# A helical minibinder against the FKBP-type domain of trigger factor

A site that combines hydrophobic side chains with exposed loops poses two chemical problems at once. Nonpolar surface has to be covered, and any polar group that loses its water in the process needs a new partner. The target here, the FKBP-type PPIase domain of trigger factor from Nitrosomonas eutropha, presented such a site to a helical minibinder of 65 residues. All structures and outcomes below came from computed assessments of the interface, and no affinity was measured.

Target sequence: GDRVNINYQGSLDGKNFAGGQADNYSVILGNGHLLEDFEASILGMSTGQEKTFDMTFPEDYSGKEVAGKKVTFTITLNKVEAPKLP

Starting binder sequence: MSEMTRRLRELLEELHDSGFVSDADFFYFSTIFHNAADNPNYDPEIFEKARKEFMEIVEKARAAQ

Modelled complex:
Amino acid sequence: GDRVNINYQGSLDGKNFAGGQADNYSVILGNGHLLEDFEASILGMSTGQEKTFDMTFPEDYSGKEVAGKKVTFTITLNKVEAPKLP
Amino acid sequence: MSEMTRRLRELLEELHDSGFVSDADFFYFSTIFHNAADNPNYDPEIFEKARKEFMEIVEKARAAQ
């Protein structure tokens, strides 16, 4: 998959939680590095777009404040790069 | 960047690739280690808690081999 650079901010009941926010986070789509529902939301976005959505964290998430709970994320898609081959 | 943070990210990728770290745990640790590396003002208590939790996983993975 493509490499993307994103900002994201997650909240539970209007409060930030550990592991729920990042700026300039770079990740390759399709590698399992993002939660499935999180990644699915990015796939429909255009560069520069901001999107807000709800998702439920898996019960096994180490961020115990939100494991198994529904959280609201706001994502900004900063950049998209096609895979670069050597 | 700190040598420890670089080593943590390398181990995290290795354990994820080997199946010892789930996708959910990878997302959690990768986010926190990224924030700590990218922002020197990132909350050190959040980083240290995550580092200790991750090292417990590393120790379990080593014992399983």

Each design was made from the best one so far, called the parent, and compared with it. Mutations always refer to the binder, which met the target mainly through its second helix.

## The first turns of helix 2

Design 1 carried D23N and was predicted to bind about as tightly as the starting binder, which remained the parent. Aspartate and asparagine both rested against the target's G32. In this setting, removing the charge near the beginning of helix 2 brought no new interaction.

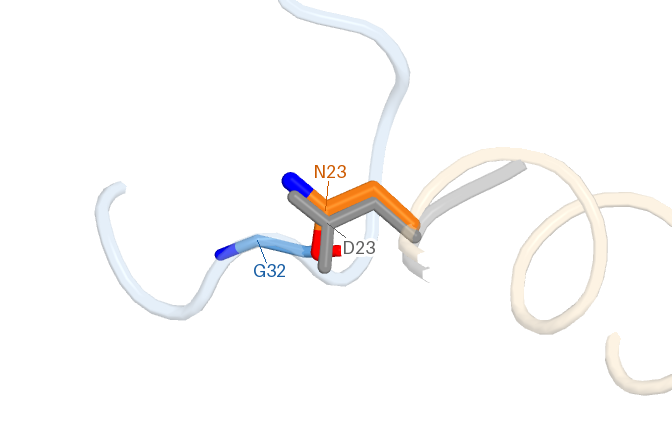
D23N beside the target's G32, with the old side chain in gray, the new one in orange and the target in blue. Throughout, dashed lines are the polar contacts of just the one model drawn; the discussion ignores those that don't recur across predictions.

The F26L mutation of design 2 was predicted to impair binding and was discarded. The binder's F26 had lain against the target's H33, whereas the leucine variant could not be placed reliably. Leucine is also hydrophobic, so the flat face or longer reach of phenylalanine may have mattered beside the histidine ring.

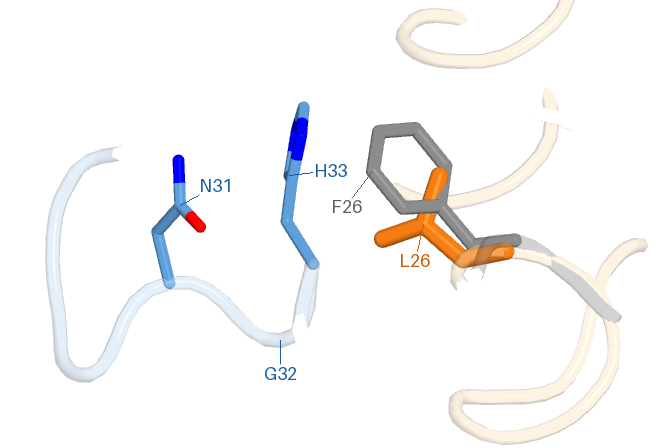
F26L with the target's N31, G32 and H33.

Design 3 combined D23N, D25N and F27Q, and it was predicted to bind more tightly. N23 stayed against the target's G32 and now formed a hydrogen bond to its E36. N25 preserved the aspartate's bonds to the side chain and backbone of the target's S62, while also bonding to the backbone of D60 and packing against Y61 and S62 in the same loop. F27 had sat among the target's Y8, L34, L35, F38, F57 and Y61; glutamine gave up most of that packing, kept L34 and bonded to the backbone of L35. Elsewhere, the binder's H16 gained a bond to the backbone of the target's G32, and the binder's A24 met the target's L35.

Side-chain amides can donate as well as accept hydrogen bonds, which plausibly suited a surface of acids and exposed backbone. This comparison alone could not divide the credit. All three mutations passed into the new parent.

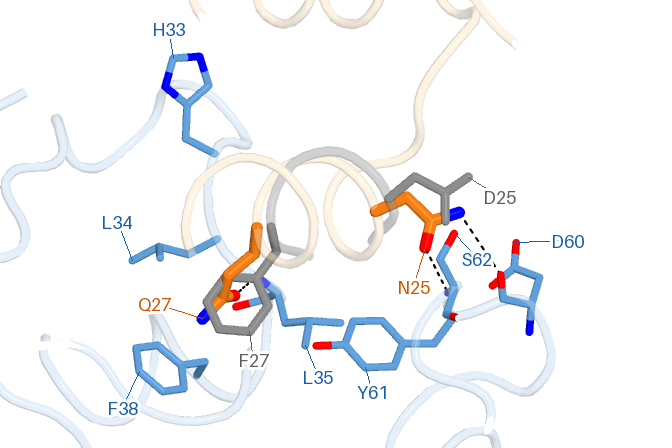
F27Q and D25N with target residues including L34, L35, F38, D60, Y61 and S62.

In design 4, F29W was predicted to be beneficial, and it was carried forward. Phenylalanine had only grazed the target's S62, but tryptophan packed against it, and the binder's Q27 gained contact with the target's F38. The larger ring probably closed a gap at the edge of the interface.

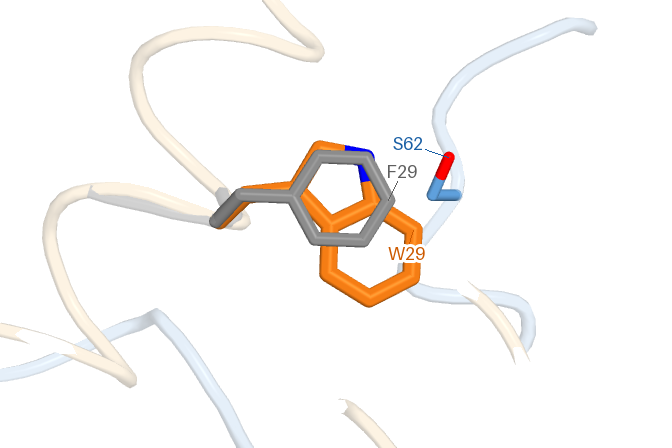
F29W beside the target's S62.

## Along helix 2 and out to helix 3

Design 5 introduced Y28E, S30W and H34L, a set that was predicted to be strongly deleterious and was dropped. In the parent, Y28 had lain against the target's G19, Y61, S62 and G63. S30 had hydrogen-bonded to the target's Y25, while H34 had packed on that tyrosine and bonded to the backbone of the target's D23. No dependable arrangement emerged for the mutant. Loss of a broad ring, crowding at position 30 and loss of hydrogen bonds were all possible causes.

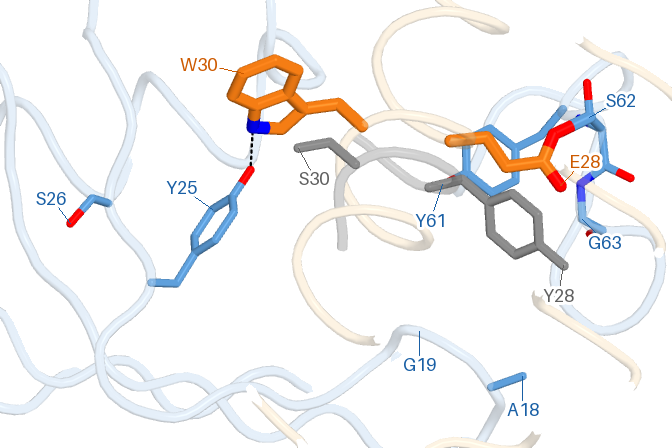
Y28E and S30W with target residues including G19, Y25, Y61 and S62.

With N25D, Q27F and N35A, design 6 was predicted to bind far more weakly, so the parent stood. D25 retained only a bond to the side chain of the target's S62. F27 packed among the target's L34, L35, F38 and Y61 but could not supply the bond to the L35 backbone, and A35 lost the asparagine's bond to the backbone of the target's Q21. The contacts that the binder's H16, N23 and A24 had gained in design 3 also disappeared. New ones, from the binder's T31, H34 and I46 to the target's G19, A22 and A18 respectively, apparently did not compensate.

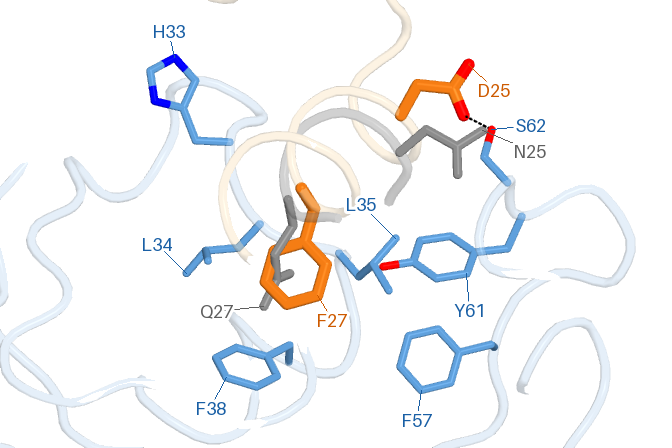
Q27F and N25D with target residues including L34, L35, F38, Y61 and S62.

E56K, in design 7, was predicted to be neutral and was not retained. Neither glutamate nor lysine at this helix 3 position made lasting contact with the target, which probably explained why even a reversal of charge was tolerated.

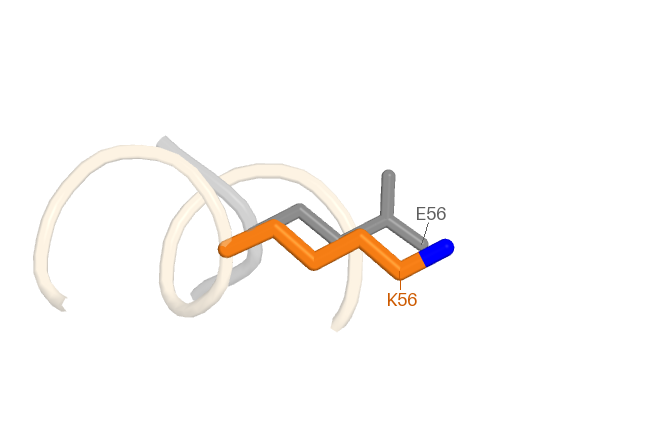
E56K, with no target residue near enough to be drawn.

Design 8 carried N35D and was predicted to bind more weakly, leaving the parent unchanged. N35 had bonded to the backbone of the target's Q21, whereas aspartate found no steady partner. The distant bond between the binder's N23 and the target's E36 was lost too. Because aspartate has nearly the shape of asparagine but cannot donate a hydrogen bond, the result suggested that position 35 needed a donor or tolerated negative charge poorly.

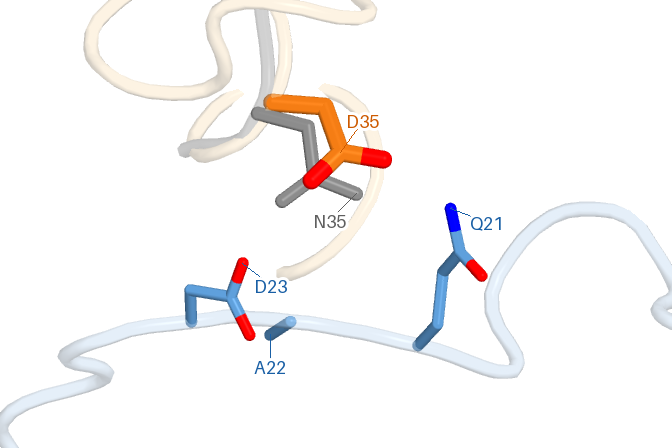
N35D with the target's Q21, A22 and D23.

The I32T mutation in design 9 was predicted to be deleterious and was set aside. Isoleucine had covered the target's G19, and the smaller, more polar threonine did not hold that contact. Its binder neighbor T31 also stopped packing against the target's Y8 and G19. Glycine leaves the backbone open to close approach, and the bulk of isoleucine may have kept this turn of the helix seated there.

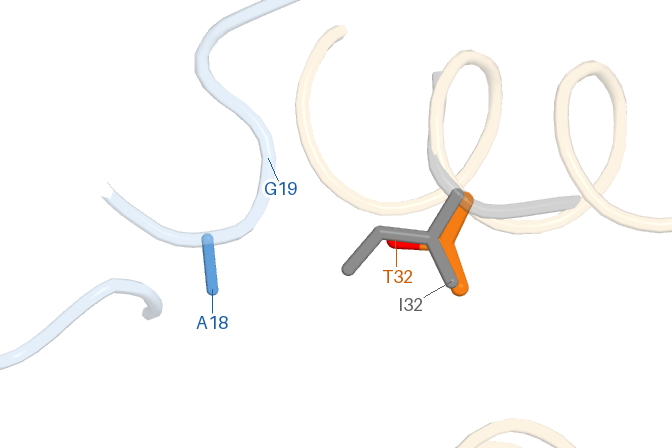
I32T with the target's A18 and G19.

Together, Y28S, S30N and T31S in design 10 were predicted to impair binding severely, and none was kept. Y28 had spanned the target's G19 and its Y61 loop, and S30 had bonded to the target's Y25. T31 had bonded to the target's Y8 while packing on Y8 and G19. The mutant's position on the target was uncertain. Serine retained a hydroxyl at positions 28 and 31 but less nonpolar surface, a plausible cost that could not be separated from the effect of S30N.

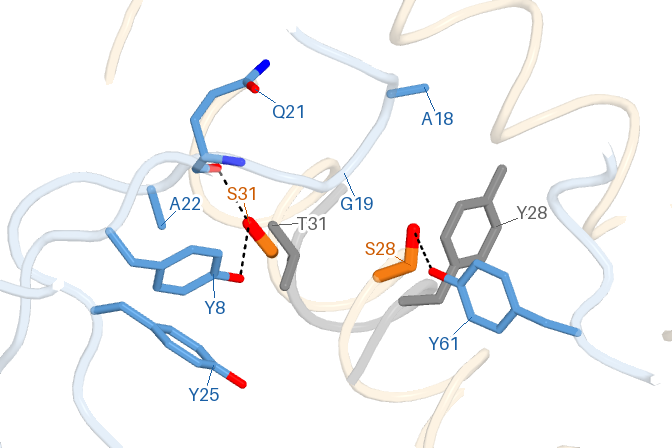
T31S and Y28S with target residues including Y8, G19, Y25 and Y61.

## Facing the target's E36 and D60

Design 11 made the reversion N23D, which was predicted to weaken binding, so asparagine stayed. N23 had packed against the target's G32 and E36 and hydrogen-bonded to the latter. Aspartate kept only the G32 contact, and the binder's Q27 lost touch with the target's F38. The same exchange, in the other direction, had been neutral in design 1, where asparagine made no bond to the target's E36. Its value therefore seemed to depend on the surrounding mutations, which may have brought position 23 close to a carboxylate that would welcome an amide and repel an acid.

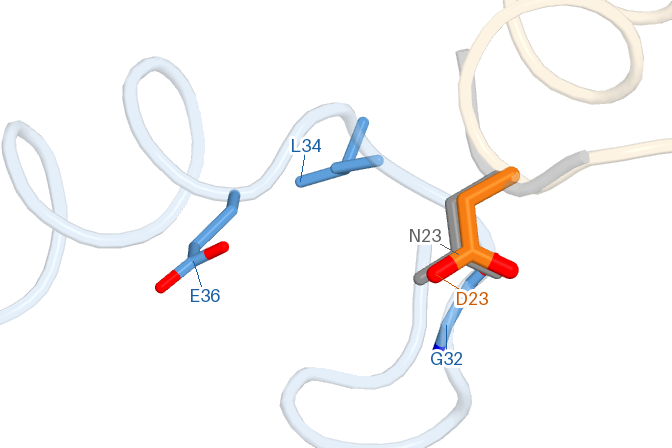
N23D with the target's G32, L34 and E36.

Design 12, bearing N23R, was predicted to bind more weakly and was not adopted. Arginine still packed against the target's G32 and E36, and it gained a bond to the backbone of the target's L34 and a salt bridge to its E39. As with aspartate, however, the hydrogen bond to E36 was missing, as was the contact between the binder's Q27 and the target's F38. Since both charges fared worse than asparagine in this parent, the fit of the short amide appeared to matter more than charge complementarity.

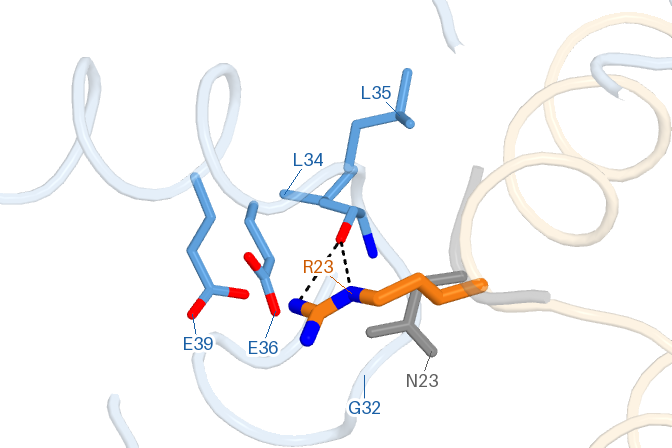
N23R with the target's G32, L34, L35, E36 and E39.

In design 13, N25S, F26M and Y28N were predicted to be highly deleterious, and the parent was retained. The original residues had engaged the target's loop from D60 to G63, along with its H33 and G19. Their replacements gave no trustworthy model of the complex. Removing both aromatic rings while shortening residue 25 probably left too little complementary surface, although no single mutation could be blamed.

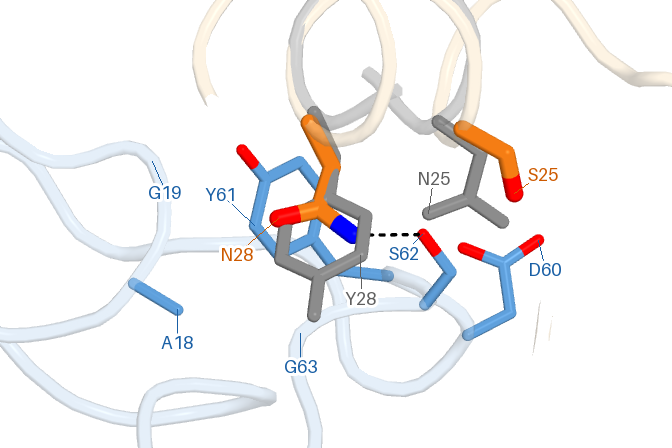
Y28N and N25S with target residues including G19, D60, Y61, S62 and G63.

Design 14 paired N25R with I46L and was predicted to bind much more weakly; neither mutation went forward. Where N25 had hydrogen-bonded to the target's D60 and S62, arginine merely brushed them. On helix 3, leucine packed against the target's A18, which isoleucine had scarcely reached. The binder also lost the bond from N23 to the target's E36, and the packing of A24 and Q27 on the target's L35 and F38 respectively. These losses pointed toward a poor fit of the long arginine, though it was not tested alone.

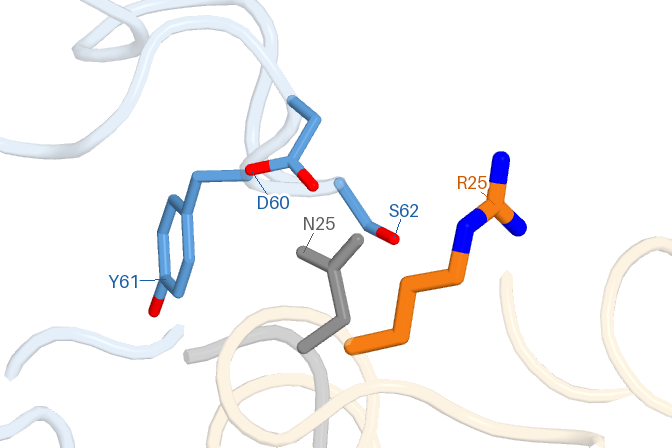
N25R with the target's D60, Y61 and S62.

The N25D and Q27A mutations of design 15 were predicted to impair binding greatly and were discarded. They removed the amides that had bonded to the target's backbone at D60, S62 and L35, and the binder could no longer be positioned with confidence. Aspartate may have been unwelcome near the target's D60, and alanine was probably too short to reach its L34 and F38.

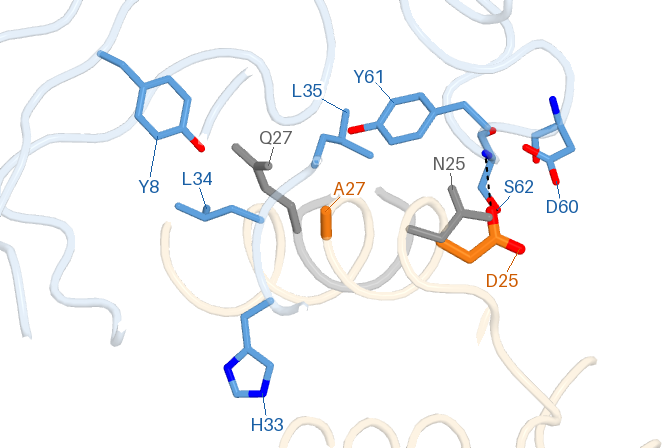
Q27A and N25D with target residues including L34, L35, D60, Y61 and S62.

## The periphery and the central pocket

Design 16 introduced D38T, was predicted to bind more tightly and became the parent. Neither residue at this position, late in helix 2, touched the target consistently, so the contacts did not explain the gain.

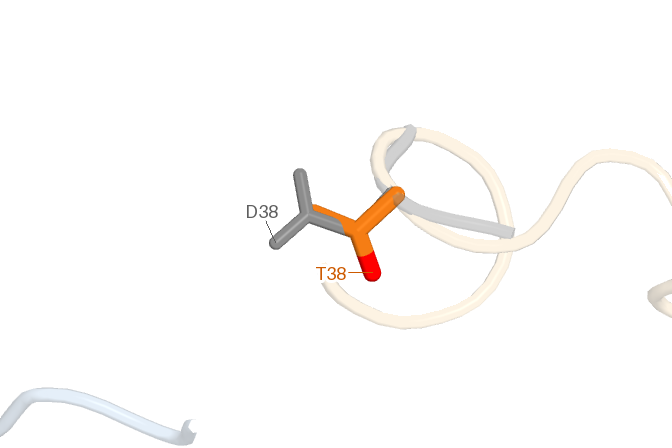
D38T, with no target residue close enough to be shown.

In design 17, S18K and Y42S were together predicted to improve binding, and both were carried forward. Position 18 lay in helix 1 and position 42 in a binder loop, and neither had a stable target contact before or after mutation. The contacts offered no reason for the result, and the share of each mutation remained unknown.

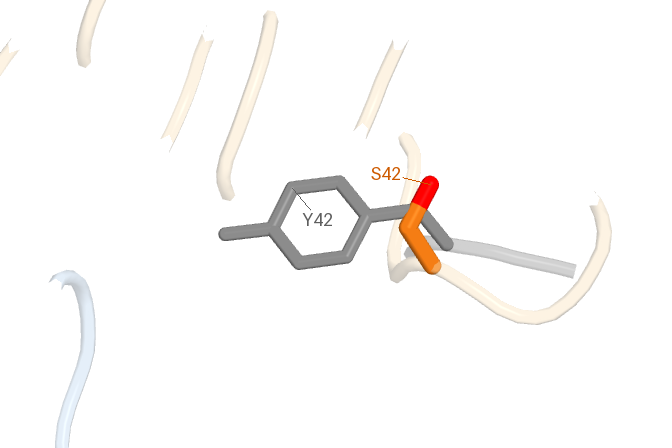
Y42S, with no target residue within drawing distance.

Design 18 made the single reversion Q27F and was predicted to bind far more weakly, so glutamine was kept. Q27 had packed against the target's L34 and F38 and bonded to the backbone of its L35. Phenylalanine reached much more of the pocket, touching the target's Y8, L34, L35, F38, F57, Y61 and F73, but its ring could not form that bond. This design isolated position 27 as the combined mutations had not. A likely reading was that satisfying a backbone polar group in this pocket was worth more than wider hydrophobic contact, although the bulk of the ring may also have been a poor fit.

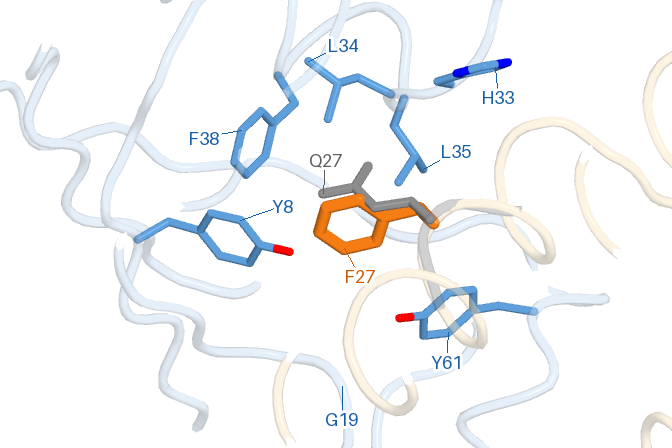
Q27F with target residues including Y8, L34, L35, F38 and Y61.

## The whole interface

The best design overall was design 17, which carried S18K, D23N, D25N, F27Q, F29W, D38T and Y42S. It was predicted to bind far more tightly than the starting binder, and its interface was modelled with confidence.

Final binder sequence: MSEMTRRLRELLEELHDKGFVSNANFQYWSTIFHNAATNPNSDPEIFEKARKEFMEIVEKARAAQ

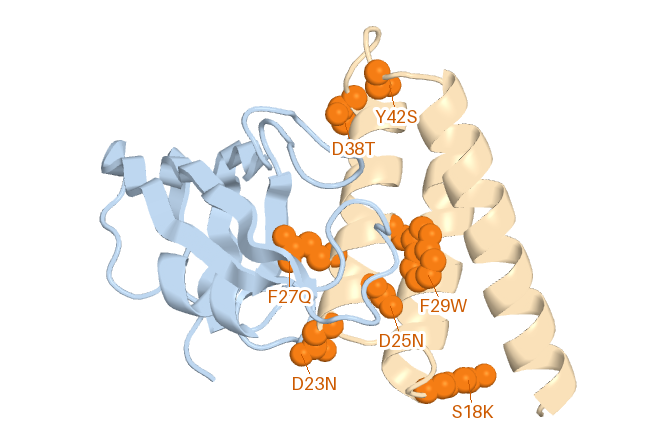
The final complex, with the target in pale blue, the binder in pale orange and the side chains that differ from the start as orange spheres.

The predictions favored a helix that offered neutral amides to this target. The clearest case was glutamine at binder position 27, bonded to the backbone of the target's L35. Asparagine was preferred at 23, opposite the target's E36, once the neighboring mutations were present, and at 35, opposite the backbone of its Q21. Asparagine at 25 also appeared to suit the target's D60 to S62 loop, though that position was only ever changed alongside others.

Around these amides, the predictions favored large nonpolar surfaces: phenylalanine at 26 against the target's H33, tryptophan at 29 against its S62 and isoleucine at 32 against its G19. The binder's Y28, S30, T31 and H34 supplied further packing and hydrogen bonds and seemed worth preserving, on the evidence of combined mutations only. Its H16 and A24 completed the interface but were never varied.

The predictions argued against charged residues in place of the amides, against smaller side chains at 26 and 32, and against filling the pocket with phenylalanine at 27 at the expense of a hydrogen bond to the target's backbone.